# Mutants of an antibody Fv designed against a GntR-type HTH protein

The target was an HTH gntR-type domain-containing protein from Bacilli.

Target sequence: MILEIDTLSVTPIYQQLRDQVILGIAKKELLPGESLPTVRQLADELGVNTMTISKAYNLLKDEGYLITDRRKGSLVRLPEPFQAQEAQASRQALALLLAEIKLHGTSKETLLANIHDIWQDFEGGTNNDEN

Starting Fv, numbered sequentially along each chain: VH: QITLKESGPTLVKPTQTLTLTCTFSGFSPSSSLMKFSWIRQPPGKALEWLASINLNGNTRNNPSLKSRLTVTKDTSKNQVVLTMTNMDPVDTATYYCARDRAIIGGRSIFDIWGQGTLVTVSS VL: DIQMTQSPSSLSTSVGDRVTITCRASQDISYGLAWYQQKPGKAPKLLIYAIALLYSGVASRFSGSGSGTDFTFTISSLQPEDVATYFCQQAGSRWQTFGQGTKLEIK

Here is the predicted structure of the unmutated complex.
């Protein structure tokens, strides 16, 4: 997957990286079992602080999208299904996003079409799930 | 729409220093451009990566060219500058600047290229 | 440094044919493999990155595969506009290198 870092954004770089890795996994641009670059390699490639990359990797590990392997470093993993409290928090975040979209004048029909298109990007043309 | 354009001399004499400027446009000050690379192509030959510059201004130079290369970036002018010392007729090539993208699953790829500028090194 | 060797150096085939170009790296480059198209007098155009990921706006007849040191670029059904030189690039190390190119022509 290609990384898009905006150093002038109000969004912290570690958040941008965490979000992009999650989207890349969902789009199947990163597959379960793939090794991410080391923190040092990615920091050198981007020209950002290693602590910024480390923070993003630690968030992704805490959230179940990466796992530490002694030989291969940080590996992509699919997270566990949401527990009830996580599912409720996820639904609340979605409701706020939908409210913002509605208040900015997007019709329900347009919104559902956009959701369909975005979800199609996550199908990646394969049904092969690997942990 | 993001565009890159190379500018500078088209003719250089042996031993002279070449300075090329890459001007990028189609971005706001909050542009997502992170890295740039210089790549050349001698007539009828393969592409040769010259140097890259990242977000913090750190550079990587092709080791086969040693210290002949200097790359600087001026974000206030939307410019990346290549300086190459001690030019020789073998350095005759089309010189490109490119947007250099960091990837997961490798290091760098070049997704947006300038049109290129032919630099001839001759007496 | 990592050398990239393409095969064949040139290829002549017919519209509608399947085209296969190979690239070999002198050492393991992991997923750091990209493919470019270059038409005469033009800058290269990125087609494929990370072995098999299609760059945005690139036609689906282009594909990539392989692993480690051996990689393949495929055009499933050659079109007239695909006449060009094709290059592989390794992005597995700090020093990027390109293959020598494969010139593709139509009979």
């Amino acid at each position: 997957m290609i990384l898009e870092i905006d150093t002038l954004s109000v969004t912290p770089i570690y958040q941008q990286l965490r979000d992009q890795v999650i989207l890349g996994i969902a789009k199947k641009e990163l597959l379960p079992g793939e090794s991410l670059p080391t923190v040092r390699q990615l920091a050198d490639e981007l020209g950002v602080n290693t602590m910024t990359i480390s923070k993003a990797y630690n968030l992704l590990k805490d959230e179940g999208y990466l796992i530490t392997d002694r030989r291969k470093g940080s590996l992509v993993r699919l997270p566990e299904p949401f527990q009830a409290q996580e599912a409720q928090a996820s639904r609340q975040a979605l409701a706020l996003l939908l409210a913002e979209i509605k208040l900015h004048g997007t019709s329900k029909e347009t919104l559902l079409a956009n959701i369909h298109d975005i979800w199609q990007d996550f199908e990646g043309g394969t049904n092969n799930d690997e942990n | 729409q993001i565009t890159l354009k190379e500018s500078g001399p088209t003719l250089v004499k042996p031993t002279q220093t070449l300075t090329l400027t890459c001007t990028f446009s189609g971005f706001s000050p909050s542009s997502s451009l992170m890295k740039f690379s210089w790549i050349r192509q001698p007539p009828g030959k393969a592409l040769e990566w010259l140097a890259s510059i990242n977000l913090n201004g750190n550079t990587r130079n092709n080791p086969s060219l040693k210290s002949r290369l200097t790359v600087t970036k001026d974000t206030s002018k939307n410019q990346v500058v290549l300086t190459m010392t001690n030019m020789d007729p073998v350095d005759t090539a089309t010189y490109y600047c490119a947007r250099d993208r960091a990837i997961i699953g490798g290091r760098s790829i070049f997704d947006i290229w300038g049109q290129g500028t032919l630099v001839t090194v001759s007496s | 440094d990592i050398q990239m060797t393409q095969s064949p150096s040139s290829l002549s085939t017919s519209v509608g044919d399947r085209v296969t170009i190979t690239c070999r790296a002198s050492q393991d480059i992991s997923y750091g493999l990209a493919w470019y198209q270059q038409k005469p007098g033009k800058a290269p155009k990125l087609l494929i990155y990370a072995i098999a990921l299609l760059y945005s706006g690139v036609a689906s007849r282009f594909s990539g595969s392989g692993s480690g040191t051996d990689f393949t670029f495929t055009i499933s059904s050659l079109q007239p506009e695909d006449v060009a030189t094709y290059f592989c690039q390794q992005a597995g190390s700090r020093w990027q290198t390109f293959g020598q190119g494969t010139k593709l022509e139509i009979k």

All structures and outcomes below reflect how a computational model saw the interface, and none was measured in a laboratory.

## Mutant 1

VH L55->K + VH R101->N was strongly disfavored by the calculation relative to the starting Fv, which remained the parent sequence. VH L55, in CDR-H2, had formed a backbone hydrogen bond with target L46, while VH R101, in CDR-H3, had rested against target I2 and made a salt bridge with E4. The mutant could not be placed reliably. Asparagine cannot preserve a salt bridge, a plausible cost, but either swap could have been responsible.

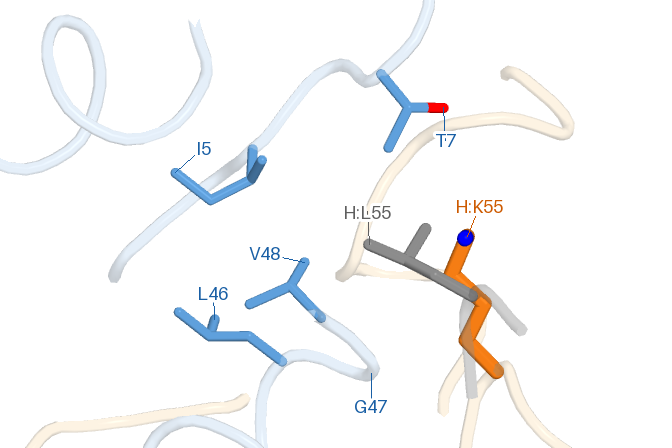
VH L55->K near target I5, L46 and G47, with the old side chain in gray, the new one in orange and target residues in blue. Dashes in these pictures mark polar contacts in a single prediction; only those that persist from model to model count as bonds in the text.

## Mutant 2

VH S30->N + VH S32->R + VH R107->W underperformed the parent sequence in silico. In CDR-H1, N30 turned a faint contact with target L8 into packing, and R32 grazed L8 where serine had no stable partner. VH W107 kept the arginine's packing against target Q41 and E45 and added D44. The extra contact may not have compensated for removing a positive charge beside these acidic residues.

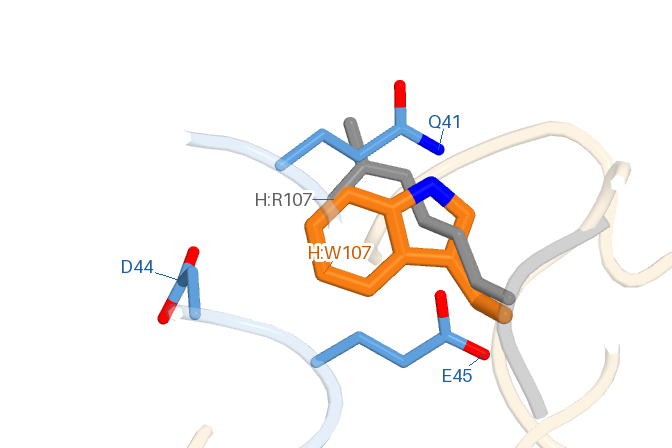
VH R107->W beside target Q41, D44 and E45.

## Mutant 3

By the score, VH S30->T + VL R94->L was inferior to the parent sequence. VH S30 had only brushed target D6 and L8, and threonine found no lasting contact. VL R94, in CDR-L3, had made a salt bridge with target D44, which leucine scarcely reached. Loss of that charge pair seemed the likelier cause, although the swaps were not separated.

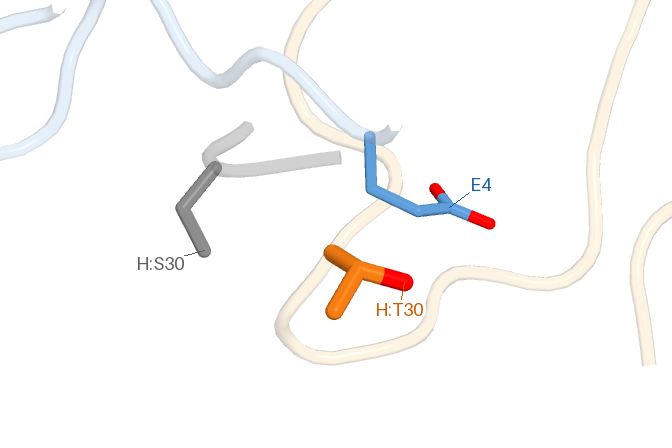
VH S30->T with target E4, the old binder superimposed on the new pose.

## Mutant 4

VH M34->D + VH N54->Y was predicted to be damaging. Neither residue at VH 34 engaged the target steadily, so contacts could not explain any effect there. In CDR-H2, Y54 retained the hydrogen bond to the target D44 backbone, but its packing moved from target L46 and G47 to D44 and E45. VH I104 also lost contact with target P37, suggesting a disturbed fit beyond the swapped sites.

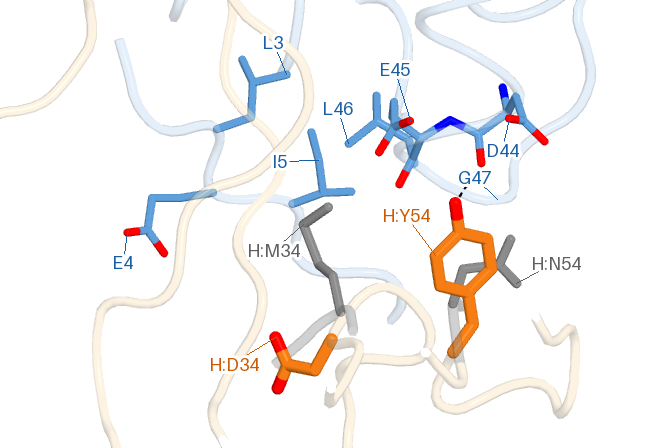
VH M34->D + VH N54->Y with target L3 to I5 and D44 to G47.

## Mutant 5

The calculation heavily disfavored VH I103->R + VH S108->T + VL Y31->N. In the parent sequence, VH I103 lay against target M1 and I2, VH S108 hydrogen-bonded to target E45, and VL Y31 leaned on target E34. No dependable binding geometry emerged for the mutant. Arginine would be expected to suit the hydrophobic M1 and I2 side chains poorly, but its share of the decline was unknown.

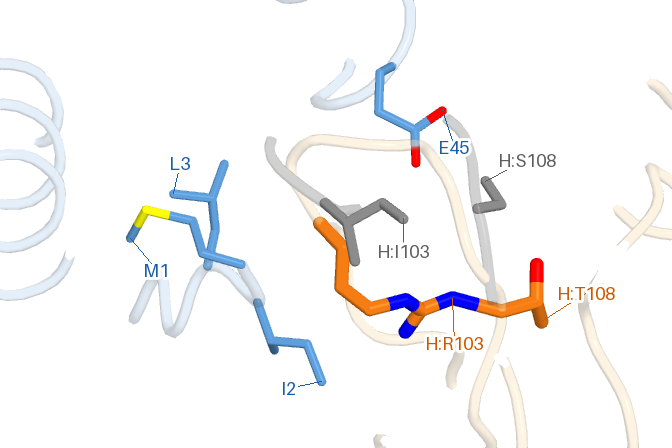
VH I103->R + VH S108->T with target M1, I2, L3 and E45.

## Mutant 6

VH G106->Y + VL Y49->S underperformed by a wide margin in silico. VH G106 had skimmed target Q41, and the framework residue VL Y49 had covered target M1 and I2. The mutant's placement was too uncertain to assign contacts. Serine would offer much less nonpolar surface than tyrosine, while a ring in place of glycine might crowd or reshape CDR-H3.

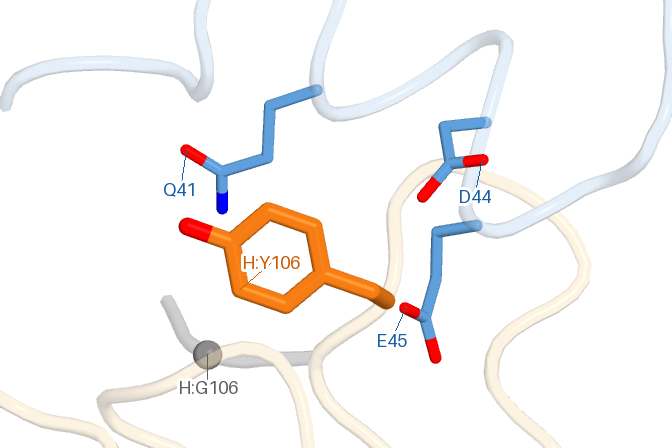
VH G106->Y near target Q41, D44 and E45, with the mutant overlaid on the earlier design's pose.

## Mutant 7

VH K35->Y + VH I104->F was predicted to be severely damaging. VH K35, in CDR-H1, had held target E45 through a salt bridge and a hydrogen bond to its backbone. VH I104 had bonded to the target M1 backbone and nestled among M1, L3, L30, L36 and P37. No convincing complex was obtained. Losing the charge, forcing a rigid ring into the hydrophobic pocket, or both could account for this.

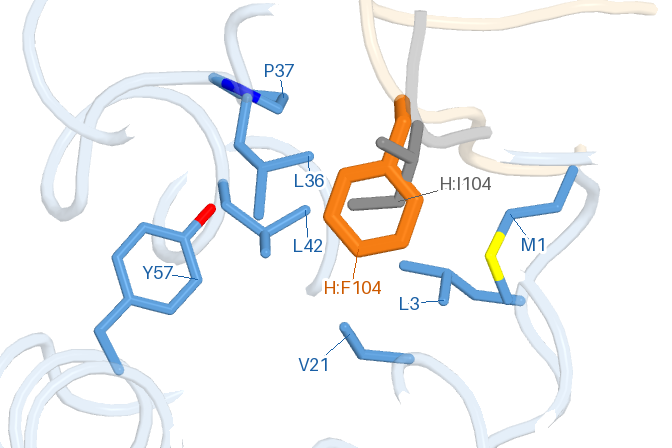
VH I104->F among target M1, L3, L36, P37 and L42.

## Mutant 8

VH R101->M + VH I104->F was far inferior by the score, and the starting Fv stayed the parent sequence. The mutant's orientation on the target was unresolved. Methionine might mimic the packing of VH R101 against target I2, but not its salt bridge with E4. Both mutants carrying VH F104 fared badly, as did both lacking VH R101, yet neither change was tested alone.

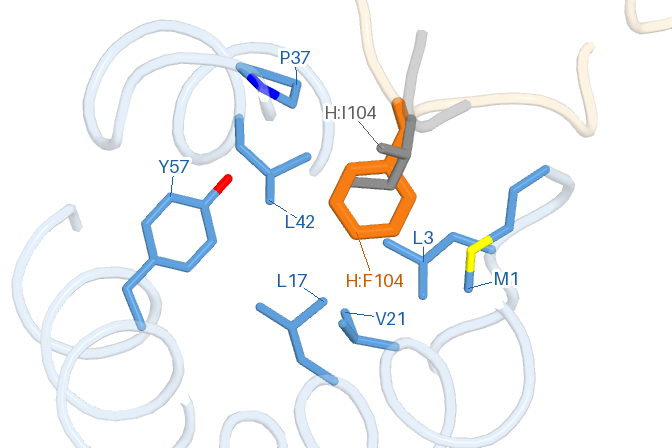
VH I104->F with target M1, L3, V21, P37 and L42.

## Mutant 9

VH S31->R + VH G105->Q outperformed the starting Fv in silico and became the parent sequence. VH S31 had only grazed target D6, whereas arginine packed against it and formed a salt bridge. VH G105 had lacked a steady partner, while glutamine hydrogen-bonded to the backbones of target M1 and E29 and touched L30. VH L33 also gained a backbone hydrogen bond with target I5 and packing against L46. Both longer side chains reached polar groups on the target, so either could have supplied the gain.

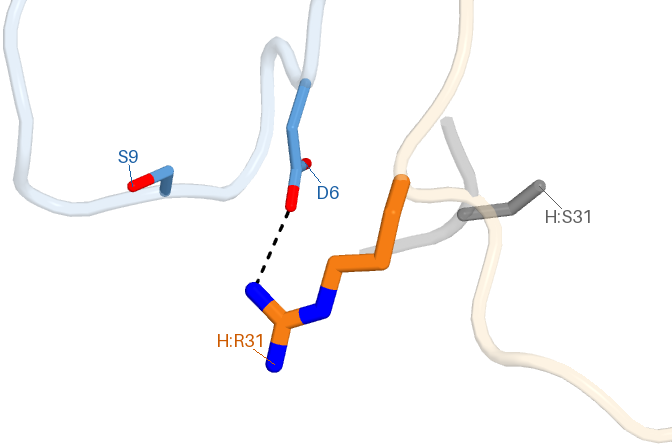
VH S31->R beside target D6 and S9.

## Mutant 10

The calculation favored VH I104->L + VL Y31->K over the new parent sequence, and both swaps were carried forward. VH L104 preserved the isoleucine's backbone bond and pocket contacts and also reached target L42. VL K31, in CDR-L1, lay against target E34 as tyrosine had, but added a salt bridge. Better pocket filling, better charge matching or both apparently outweighed the loss of packing between VH L33 and target L46.

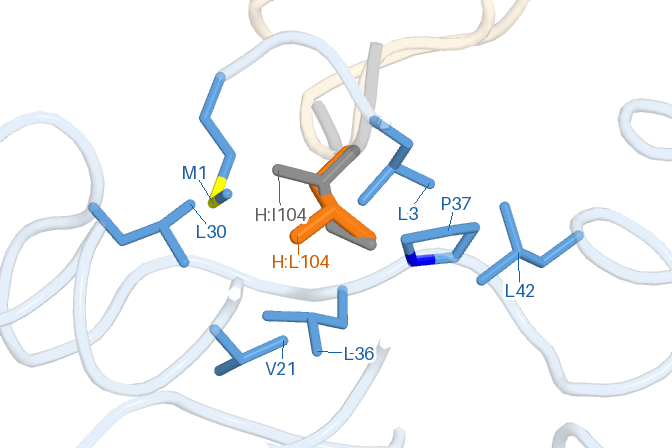
VH I104->L among target M1, L3, L30, L36, P37 and L42.

## Mutant 11

VH S30->G + VH S108->K + VL G92->F was predicted to be advantageous, making this mutant the parent sequence. VH K108 replaced the serine's hydrogen bond to target E45 with packing and a salt bridge. VH 30 stayed in marginal contact with target L8, and VL 92 had no stable target contact before or after.

Elsewhere, VH K35 gained packing with target L46, VH N54 with target G47, and VH Q105 a hydrogen bond to target E34. VH R60 lost its salt bridge to target E45, VH R107 its packing there, and VH Q105 its contact with target L30. The lysine offered the most direct explanation, but indirect effects of the other swaps could not be excluded.

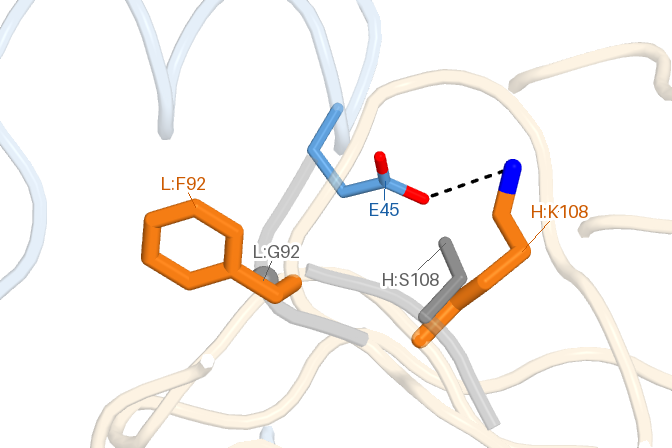
VH S108->K + VL G92->F with target E45.

## Mutant 12

VH N54->Y + VH K108->S proved inferior to the parent sequence by the score. VH S108 returned to a hydrogen bond with target E45 in place of the salt bridge, and VH R60 recovered its pairing with that glutamate. VH Y54 kept the asparagine's contacts and added packing and a hydrogen bond at target E45. Among other shifts, VH K35 lost packing with target L46, and VH L55 with target I5. The decline was consistent with a preference for lysine at VH 108 or, as in mutant 4, asparagine at VH 54.

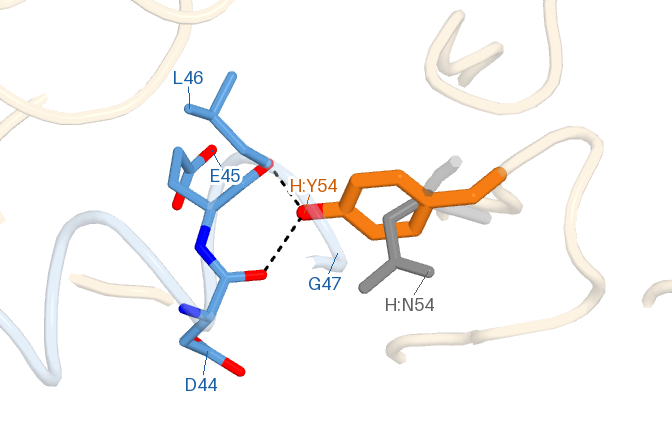
VH N54->Y beside target D44, E45, L46 and G47.

## Mutant 13

In silico, VH R60->Y + VH G106->T + VL Y49->V greatly underperformed the parent sequence. VH R60 had by then formed a salt bridge with target D44, which tyrosine replaced with a hydrogen bond and packing. VL V49 kept contact with target I2 but lost M1, and VH T106 remained peripheral near target Q41. VH R31, L33 and K35 each lost some packing. As in mutant 6, shrinking VL Y49 while replacing VH G106 accompanied a large decline, suggesting that at least one of them mattered.

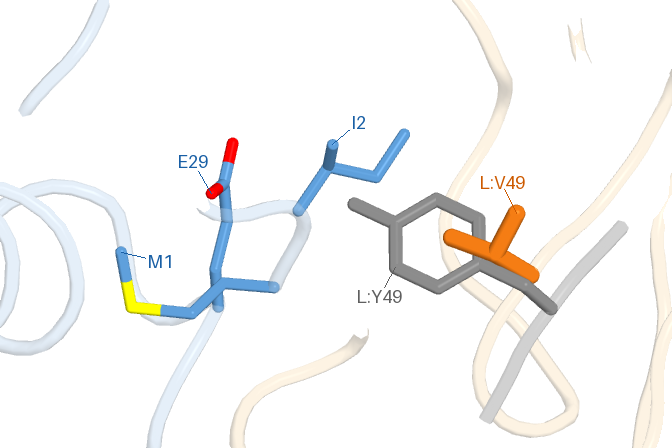
VL Y49->V with target M1, I2 and E29.

## Mutant 14

VH R107->Y + VL L53->K was sharply disfavored by the calculation. VH R107 had touched target Q41 and formed salt bridges with D44 and E45, whereas tyrosine offered a hydrogen bond to D44 and packing against E45. VL L53, in CDR-L2, had rested on target E29; lysine only skirted K28 and E29, without forming a salt bridge. VH K35 also lost its hydrogen bond to the target E45 backbone, and VH L104 its contact with target L42. The missing charge pairs probably contributed, and target K28 may have made the site less welcoming to lysine.

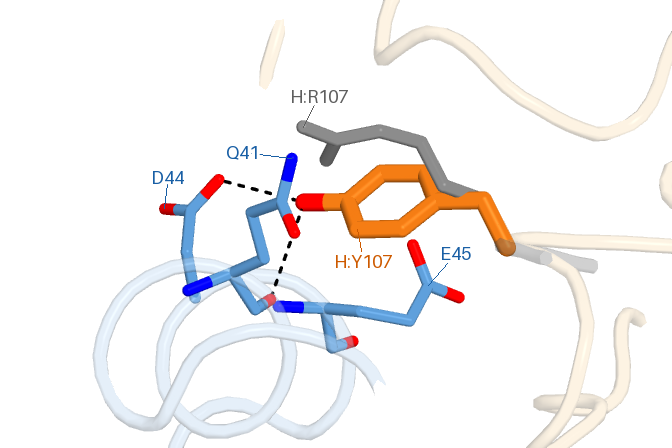
VH R107->Y next to target Q41, D44 and E45.

## Mutant 15

VH R60->Y + VH I103->T was predicted to be damaging and was not retained. The salt bridge from VH 60 to target D44 and the packing of VH 103 against target M1 and I2 both dwindled to glancing contacts. VH R31, L33 and A102 lost packing too. A neutral ring beside an acid and a smaller, polar side chain on a hydrophobic patch were both plausible liabilities.

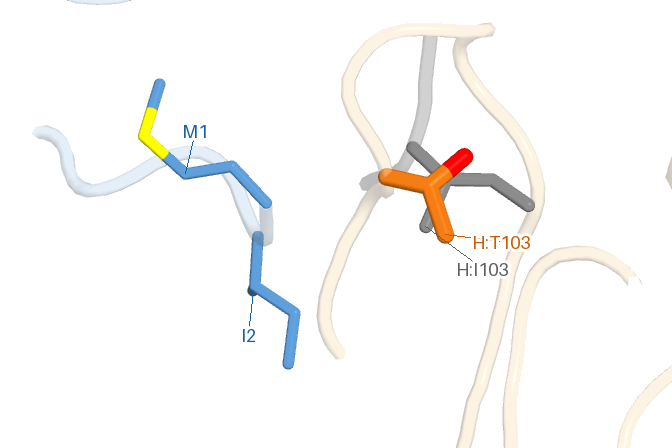
VH I103->T beside target M1 and I2.

## Mutant 16

VH R31->S + VH I109->V was predicted to be tolerated, performing about level with the parent sequence, which was kept. VH V109 contacted target I2 as isoleucine had. VH S31 gave up the salt bridge with target D6 and packing against L8, and VH L33 lost its packing with target D6. These contacts therefore appeared dispensable here, hinting, without proving, that VH Q105 had mattered more in mutant 9.

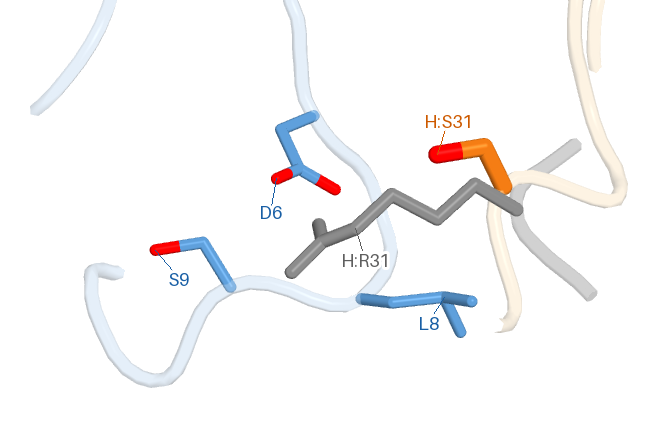
VH R31->S with target D6, L8 and S9.

## Final design and target preferences

Mutant 11 was the best design overall, far superior to the starting Fv by the score. It carried VH S30->G + VH S31->R + VH I104->L + VH G105->Q + VH S108->K + VL Y31->K + VL G92->F, and its interface was predicted with confidence.

Final sequence: VH: QITLKESGPTLVKPTQTLTLTCTFSGFSPGRSLMKFSWIRQPPGKALEWLASINLNGNTRNNPSLKSRLTVTKDTSKNQVVLTMTNMDPVDTATYYCARDRAILQGRKIFDIWGQGTLVTVSS VL: DIQMTQSPSSLSTSVGDRVTITCRASQDISKGLAWYQQKPGKAPKLLIYAIALLYSGVASRFSGSGSGTDFTFTISSLQPEDVATYFCQQAFSRWQTFGQGTKLEIK

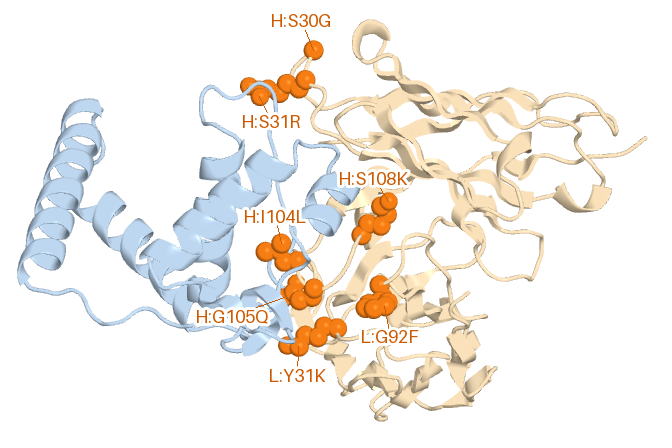
The whole final complex, with the target in pale blue, the binder in pale orange and side chains that differ from the start as orange spheres.

Because swaps were always combined, preferences at single positions remained inferences. The predictions favored positive side chains around the target's helical D44 and E45, supplied by VH K35, R60, R107 and K108, and a lysine at VL 31 facing target E34. VH R101 paired with target E4, whereas the charge at VH 31 appeared optional.

They also favored hydrophobic coverage of the target's N-terminus. VH L104 filled the pocket around target M1, L3, L30, P37 and L42, while VH I103 and VL Y49 covered target M1 and I2. VL Y55 and either isoleucine or valine at VH 109 added packing against target I2. Hydrogen bonds to the target backbone came from VH N54, L55, N56, A102, L104 and Q105, among others.

The predictions disfavored combinations that removed positive charge near target E4, D44 or E45, placed aromatic rings at VH 54 or 104, made VH 103 polar, shrank VL Y49 or replaced VH G106.